Biochemist: A loop phenylalanine stands out among the charged side chains at this site on the DUF3617 domain-containing protein from Brevundimonas. The binder is a nanobody, numbered sequentially along its chain.

The target is: MRTIMIGLAMAVLATQAAAQNQTAGFFAFRGEGERGWEATCTLQRVGGRTLQREMTGPRDAQQVIAARSIIGGRCEFRASTTGPLTLEFDDTRFQCPFTSPPGTCGTVIAAGQSGAFDVRIRN

The starting nanobody is: QLQLVESGGGLVQAGGSMRLSCAASGSILIYYVGWHRQAPGKQRELVAAISLEGTVYDDSVKGRFTISRDNTKNTVYLQMNSLKVEDTAVYYCARGSRSYVNDFDYWGQGTQVTVSS

Here is the predicted structure of the unmutated complex.
């Protein structure tokens, strides 16, 4: 959502609208699956910095990408060829990128499958 | 589906220590998990919470209570030191579904902590 700044008097209105558009959040994205899965996120931090983070896991461990002050980005992921990949996303500040039952945000990706989503702030 | 099971409560003398455990049957890693307590006739109140971002404590327990997490056991702990009679309550483990420390919607059954003088 755009923030409009017109003179000093309009700064108050822009401040109210900007809180909706410029809110940064704590990003957390978890994966767990058979050995050989991977996920990569390119995240945009407030202030214009870009972070790239990767996770891949041995079979019996959870892995997480977490970062503060995130305003957007994109993640890509791939399940191992030998088993599914369980993904879970903290949708507190960001739109849930998966079709999920109420109160959850996650998905299970079949063996050998891939996917991607954009990281978007909740409206 | 997520189940939270508290254990470790009981009777302890003032000045003593006790550790509570909360074992989870589902994912807790990316969420806030918190300990709440409810004394007789009082509202339930947050005691401490932990997430990947850090920990939060009620002012009445800072310096005495420590929350921690063991991800290999999928368990959250509350170490309570220098216990006071005022700490007597039922202690509940809770996980938030989507939000900050004030939005918990998965709860355990509770464990009684009684501090005698």

Structural biologist: Every structure and outcome here is a prediction, with no binding measurements involved. Each round is compared with the reference, the best design up to that point.

Biochemist: What does Y100→D do in the binder's CDR3?

Structural biologist: Y100 lies against target R93 and hydrogen-bonds to it. The replacement gives a predicted loss, with no reliable placement of the binder. Aspartate could complement arginine's charge, but probably lacks the ring's reach and surface.

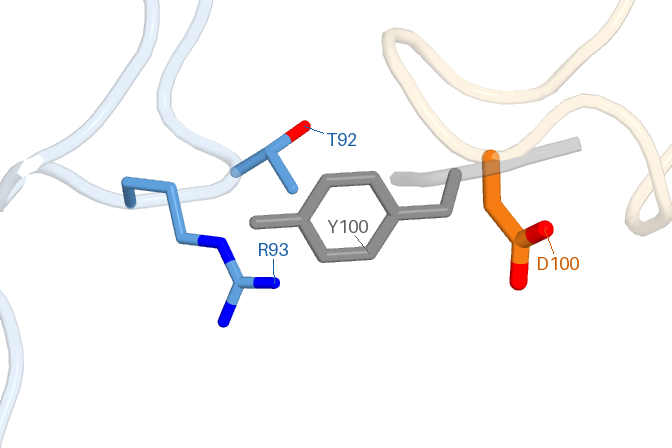
Y100→D near target T92 and R93, with the old side chain gray, the new one orange and target residues blue. These views use one predicted model apiece and draw its polar contacts as dashes; the description keeps to bonds found in a majority of the models.

Biochemist: And E53→Y in CDR2?

Structural biologist: E53 touches that phenylalanine, target F26, and has a backbone hydrogen bond with target R68. The variant comes out far behind in the prediction, its position uncertain. A bulky neutral ring may suit the arginine's surroundings less than an acid does.

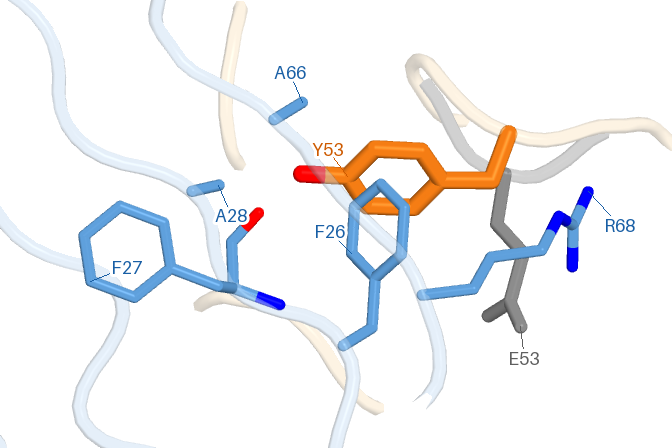
E53→Y, overlaid on the reference pose, near target F26 and R68.

Biochemist: What about L29→D in CDR1?

Structural biologist: L29 rests against target R30, Q62 and V64. The modelled interaction gets much weaker. No dependable complex emerges, but a short, charged side chain would plausibly give up nonpolar packing and be costly to bury.

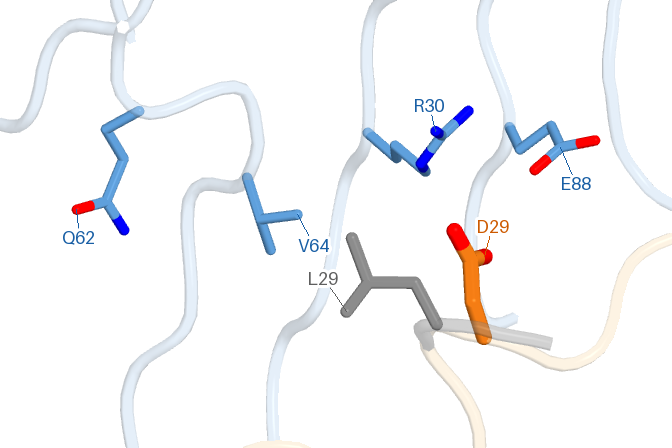
L29→D beside target R30, Q62 and V64.

Biochemist: How does S27→Q + R98→K fare?

Structural biologist: S27 hydrogen-bonds to target E88. R98 forms a salt bridge with target D91 and a backbone hydrogen bond with T92, close to the target's similarly charged R122. The pair brings a large predicted loss and leaves the binding geometry unclear. Glutamine's extra length or lysine's different charged tip could be responsible.

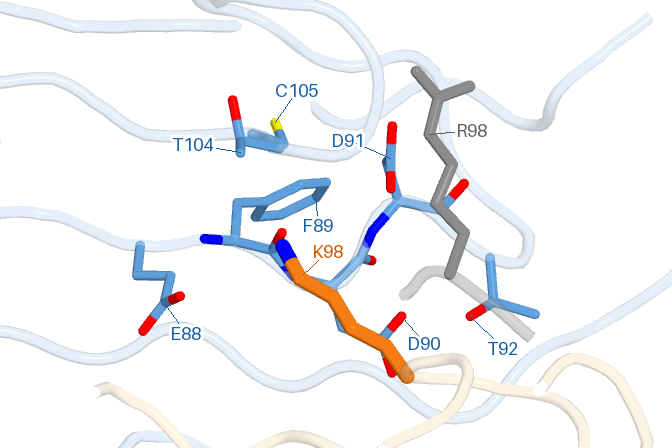
R98→K, overlaid on the reference pose, near target D90, D91 and T92.

Biochemist: And Y31→Q + S99→H?

Structural biologist: Y31, in CDR1, leans on target E88 and hydrogen-bonds to it, while S99 only grazes target T92. The predicted effect is negative, with no trustworthy pose. Losing the tyrosine ring may matter, though histidine's contribution cannot be separated.

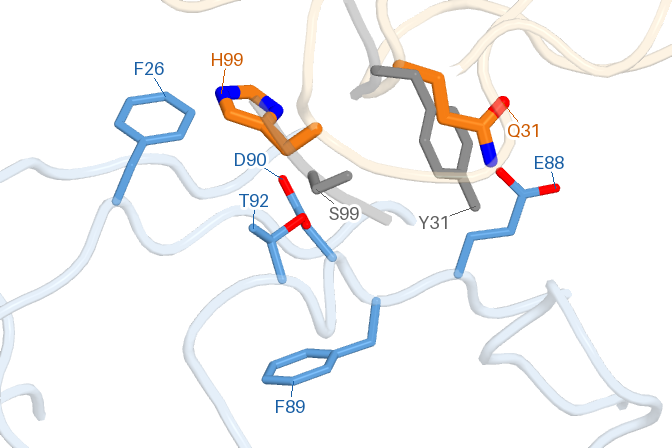
Y31→Q + S99→H near target F26, E88, D90 and T92.

Biochemist: What happens with S97→R?

Structural biologist: S97, in CDR3, just brushes target G103. This gives a predicted gain and becomes the reference. R97 forms a salt bridge with target D91, although binder L29 loses contact with target V64. The long, positive side chain probably helps by reaching an acid that serine cannot.

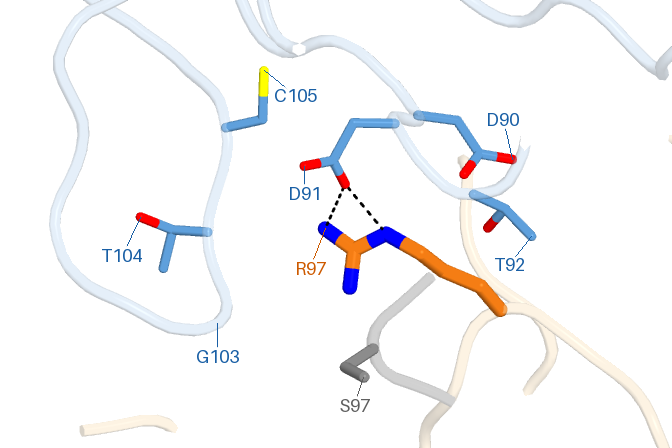
S97→R near target D91 and G103, with the previous binder overlaid on the new pose.

Biochemist: With R97 in place, what about L52→V?

Structural biologist: L52, in CDR2, sits against target F26 and V64. The predicted loss is large, and the binder has no settled placement. Valine is still hydrophobic, but it is shorter and branches nearer the backbone, so it may fail to reach this patch.

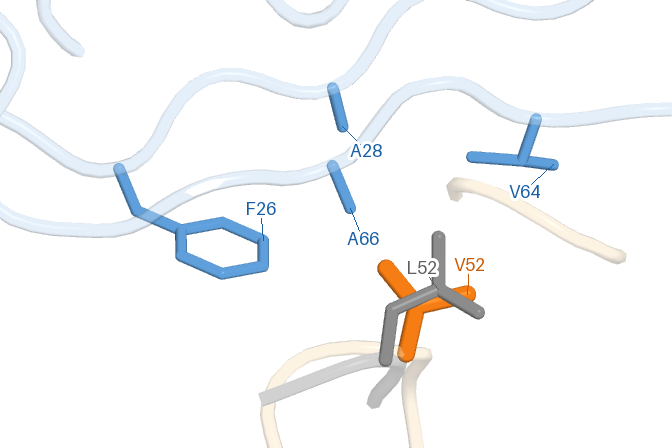
L52→V among target F26, A28, V64 and A66.

Biochemist: And S27→R?

Structural biologist: The serine still hydrogen-bonds to target E88. Arginine comes out far behind in the prediction, without a credible pose. Despite the nearby acid, it may be too long for the space or be repelled by target R30.

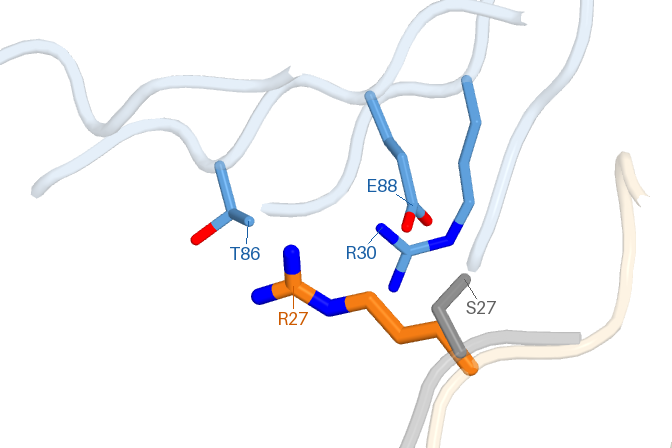
S27→R near target R30, T86 and E88.

Biochemist: What does I30→Y do?

Structural biologist: I30, in CDR1, nestles against target strand residues A28, E88 and F89 and the adjoining D90. The modelled interaction becomes much weaker. New contacts cannot be assigned, but a long, rigid ring probably overfills this spot.

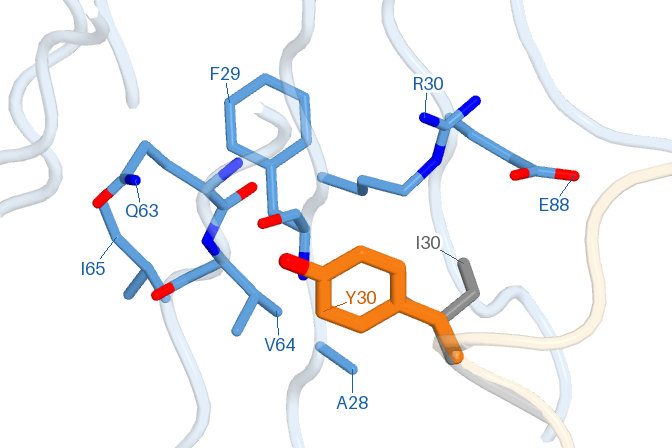
I30→Y, overlaid on the reference pose, near target A28, R30, V64 and E88.

Biochemist: How about Y31→V + E53→L?

Structural biologist: Y31 hydrogen-bonds to target E88, and in this reference E53 touches target F26 and R68, forming a salt bridge with the latter. The predicted effect is strongly negative, and the arrangement is unresolved. Neither new side chain can make those polar interactions, so either replacement could account for it.

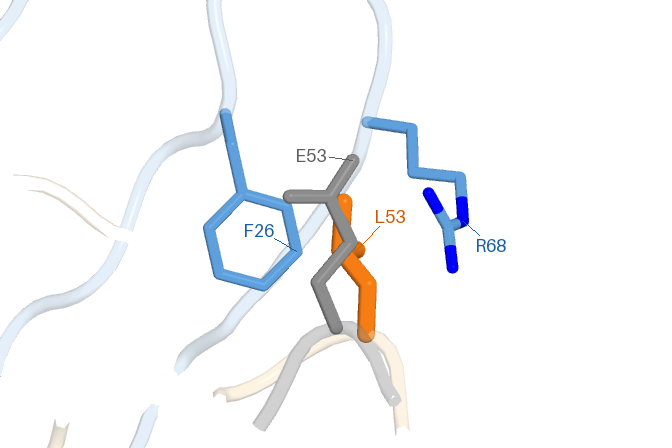
E53→L, overlaid on the reference pose, beside target F26 and R68.

Biochemist: And S27→N + I30→A?

Structural biologist: S27 has its hydrogen bond to target E88, and I30 covers the patch around target A28 and F89. A large predicted loss follows, with no convincing pose. Alanine may leave that patch underfilled, although asparagine could also be at fault.

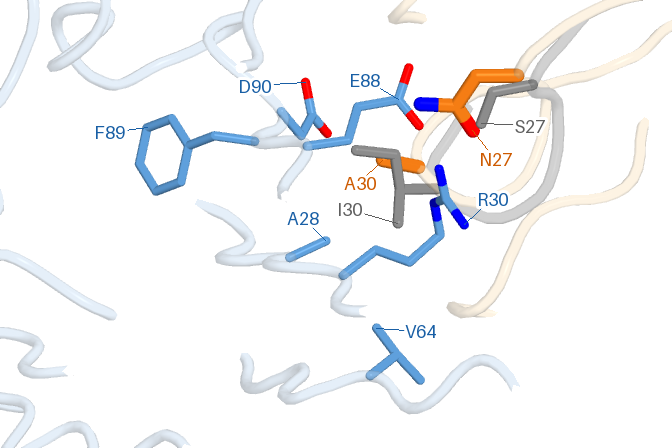
S27→N + I30→A, overlaid on the reference pose, near target A28, R30, E88 and F89.

Biochemist: What comes of I30→L + Y32→A?

Structural biologist: I30 occupies the same patch, while Y32, also in CDR1, has no lasting target contact. The pair comes out ahead in the prediction and is carried forward. L30 keeps target A28, E88 and F89, exchanging D90 for R30, and A32 makes no steady contact either.

Binder S27 moves from target E88 to R30 and Q62, binder L29 regains target V64, and binder R97 loses its salt bridge. CDR1 may be seated better, but neither replacement can take the credit alone.

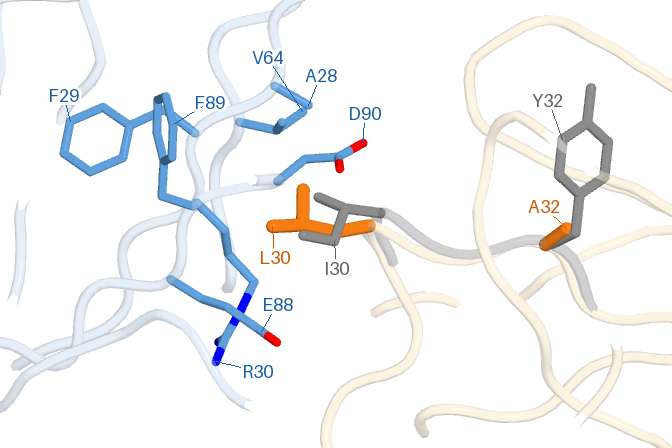
I30→L + Y32→A near target A28, R30, E88 and F89, with the previous binder overlaid on the new pose.

Biochemist: From there, what about S27→T + Y100→L?

Structural biologist: S27 now hydrogen-bonds to target R30 and Q62, and Y100 to target R93. The modelled interaction gets weaker. T27 keeps the Q62 bond and touches R30 without bonding to it, while L100 has no consistent partner. Binder R97 recovers its bridge to target D91, but binder E53 stops resting against target R68. The missing hydrogen bonds may outweigh that recovery.

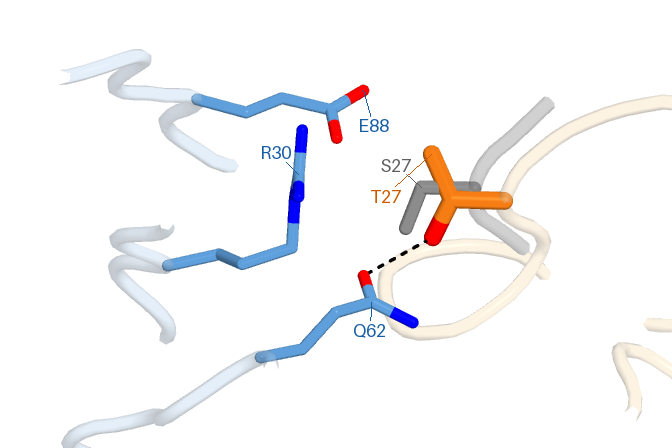
S27→T beside target R30, Q62 and E88.

Biochemist: And S27→E + L29→F?

Structural biologist: Both original residues contact target R30 and Q62, and L29 also reaches target V64. This variant falls far behind in the prediction and cannot be placed reliably. Glutamate might be repelled by target E88, or phenylalanine might crowd the space leucine fills.

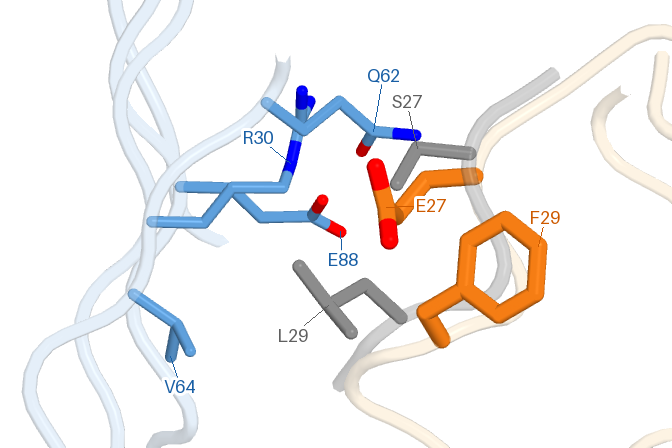
S27→E + L29→F, overlaid on the reference pose, near target R30, Q62, V64 and E88.

Biochemist: What does L30→I + R98→G do?

Structural biologist: L30 touches target A28, R30, E88 and F89, and R98 now forms its salt bridge with target D90. The predicted effect is positive, making this the reference. The binder shifts, I30 trades target R30 for D90, and G98 only skims target D90 and T92.

Binder S99 gains a backbone hydrogen bond with target D90, and binder Y100 bonds to the backbone of target F26. Glycine's flexibility may let CDR3 settle differently, though this round does not isolate it from the return to isoleucine.

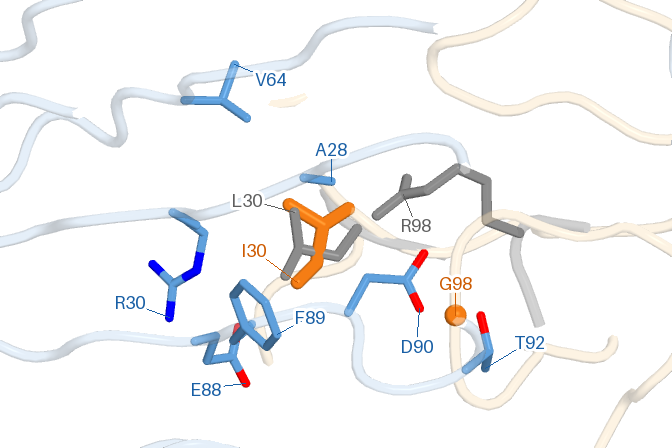
L30→I + R98→G near target A28, E88, F89, D90 and T92.

Biochemist: How does I30→M compare?

Structural biologist: I30 again lies on target A28, E88, F89 and D90. Methionine brings a predicted loss. It touches target R30 instead of D90, and binder S27 loses its hydrogen bond to that arginine. Leucine makes the same contacts while preserving that bond, so methionine's longer, more flexible chain may be the difficulty.

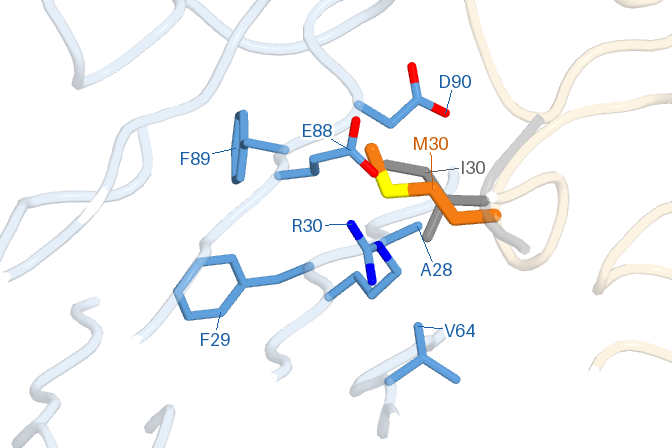
I30→M among target A28, R30, E88, F89 and D90.

Biochemist: And L29→Q + I30→Y?

Structural biologist: L29 meets target R30, Q62 and V64, next to the patch under I30. The modelled interaction is much weaker, with no clear binding geometry. Tyrosine alone is already unfavorable here in an earlier reference and may suffice to explain this, leaving the cost of a polar glutamine unknown.

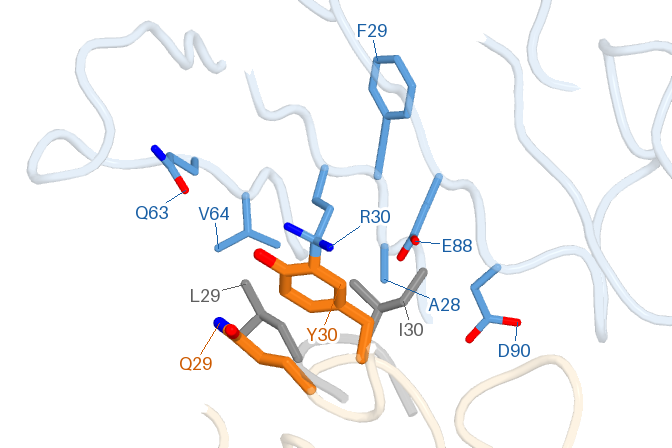
L29→Q + I30→Y near target A28, R30, V64 and E88.

Biochemist: What about I30→Y + E53→Y?

Structural biologist: I30 sits on the target's strands, while E53 touches target F26 and forms a salt bridge with R68. The predicted loss is large, and no pose is dependable. Each replacement also fares poorly alone, consistent with crowding at one position and a lost acid at the other.

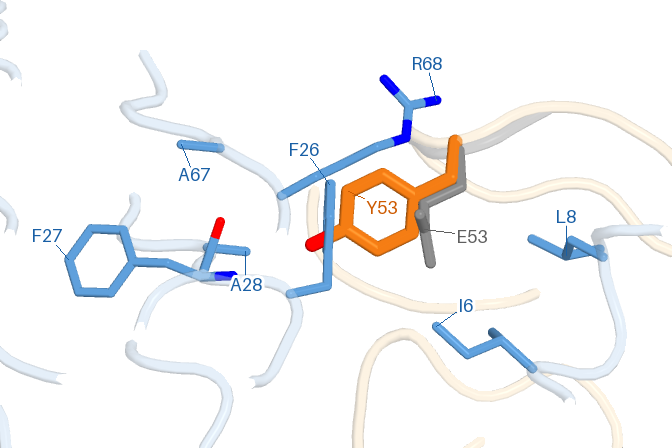
E53→Y, overlaid on the reference pose, near target F26, A28 and R68.

Biochemist: Which design is best overall?

Structural biologist: The one from the L30→I + R98→G round. It differs from the start by Y32→A + S97→R + R98→G and comes out far ahead of it in the prediction, with a confidently modelled interface.

Its sequence is: QLQLVESGGGLVQAGGSMRLSCAASGSILIYAVGWHRQAPGKQRELVAAISLEGTVYDDSVKGRFTISRDNTKNTVYLQMNSLKVEDTAVYYCARGRGSYVNDFDYWGQGTQVTVSS

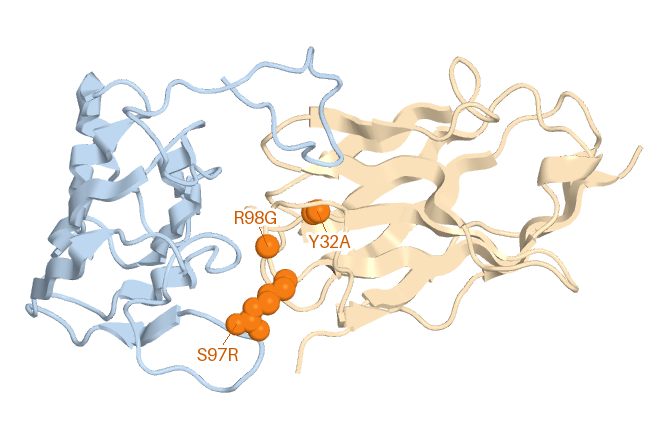
The whole final complex, with the target pale blue, the binder pale orange and side chains that differ from the start as orange spheres.

Biochemist: So what does this target want from a binder?

Structural biologist: In CDR1, the predictions favor medium-sized aliphatic side chains against the target's strands: L29 by target V64, and I30 by target A28 and F89, where leucine also appears acceptable. Beside them, a small, polar S27 hydrogen-bonds to target R30 and Q62, and Y31 to target E88. The binder's framework residues N71 and N74 also bond to target Q62.

In CDR2, they favor leucine's reach at position 52, against target F26, and an acid at 53, facing target R68. In CDR3, they favor a positive R97 paired with target D91, S99 bonding to target D90, and an aromatic Y100 against target F26 and R93. Small residues at binder positions 32 and 98 accompany predicted gains, though neither is tested alone.

They disfavor long side chains at binder position 27, an acid at 29 or 100, tyrosine at 30 or 53, methionine at 30 and valine at 52. An opposite charge nearby seems to help only when the side chain also fits the space.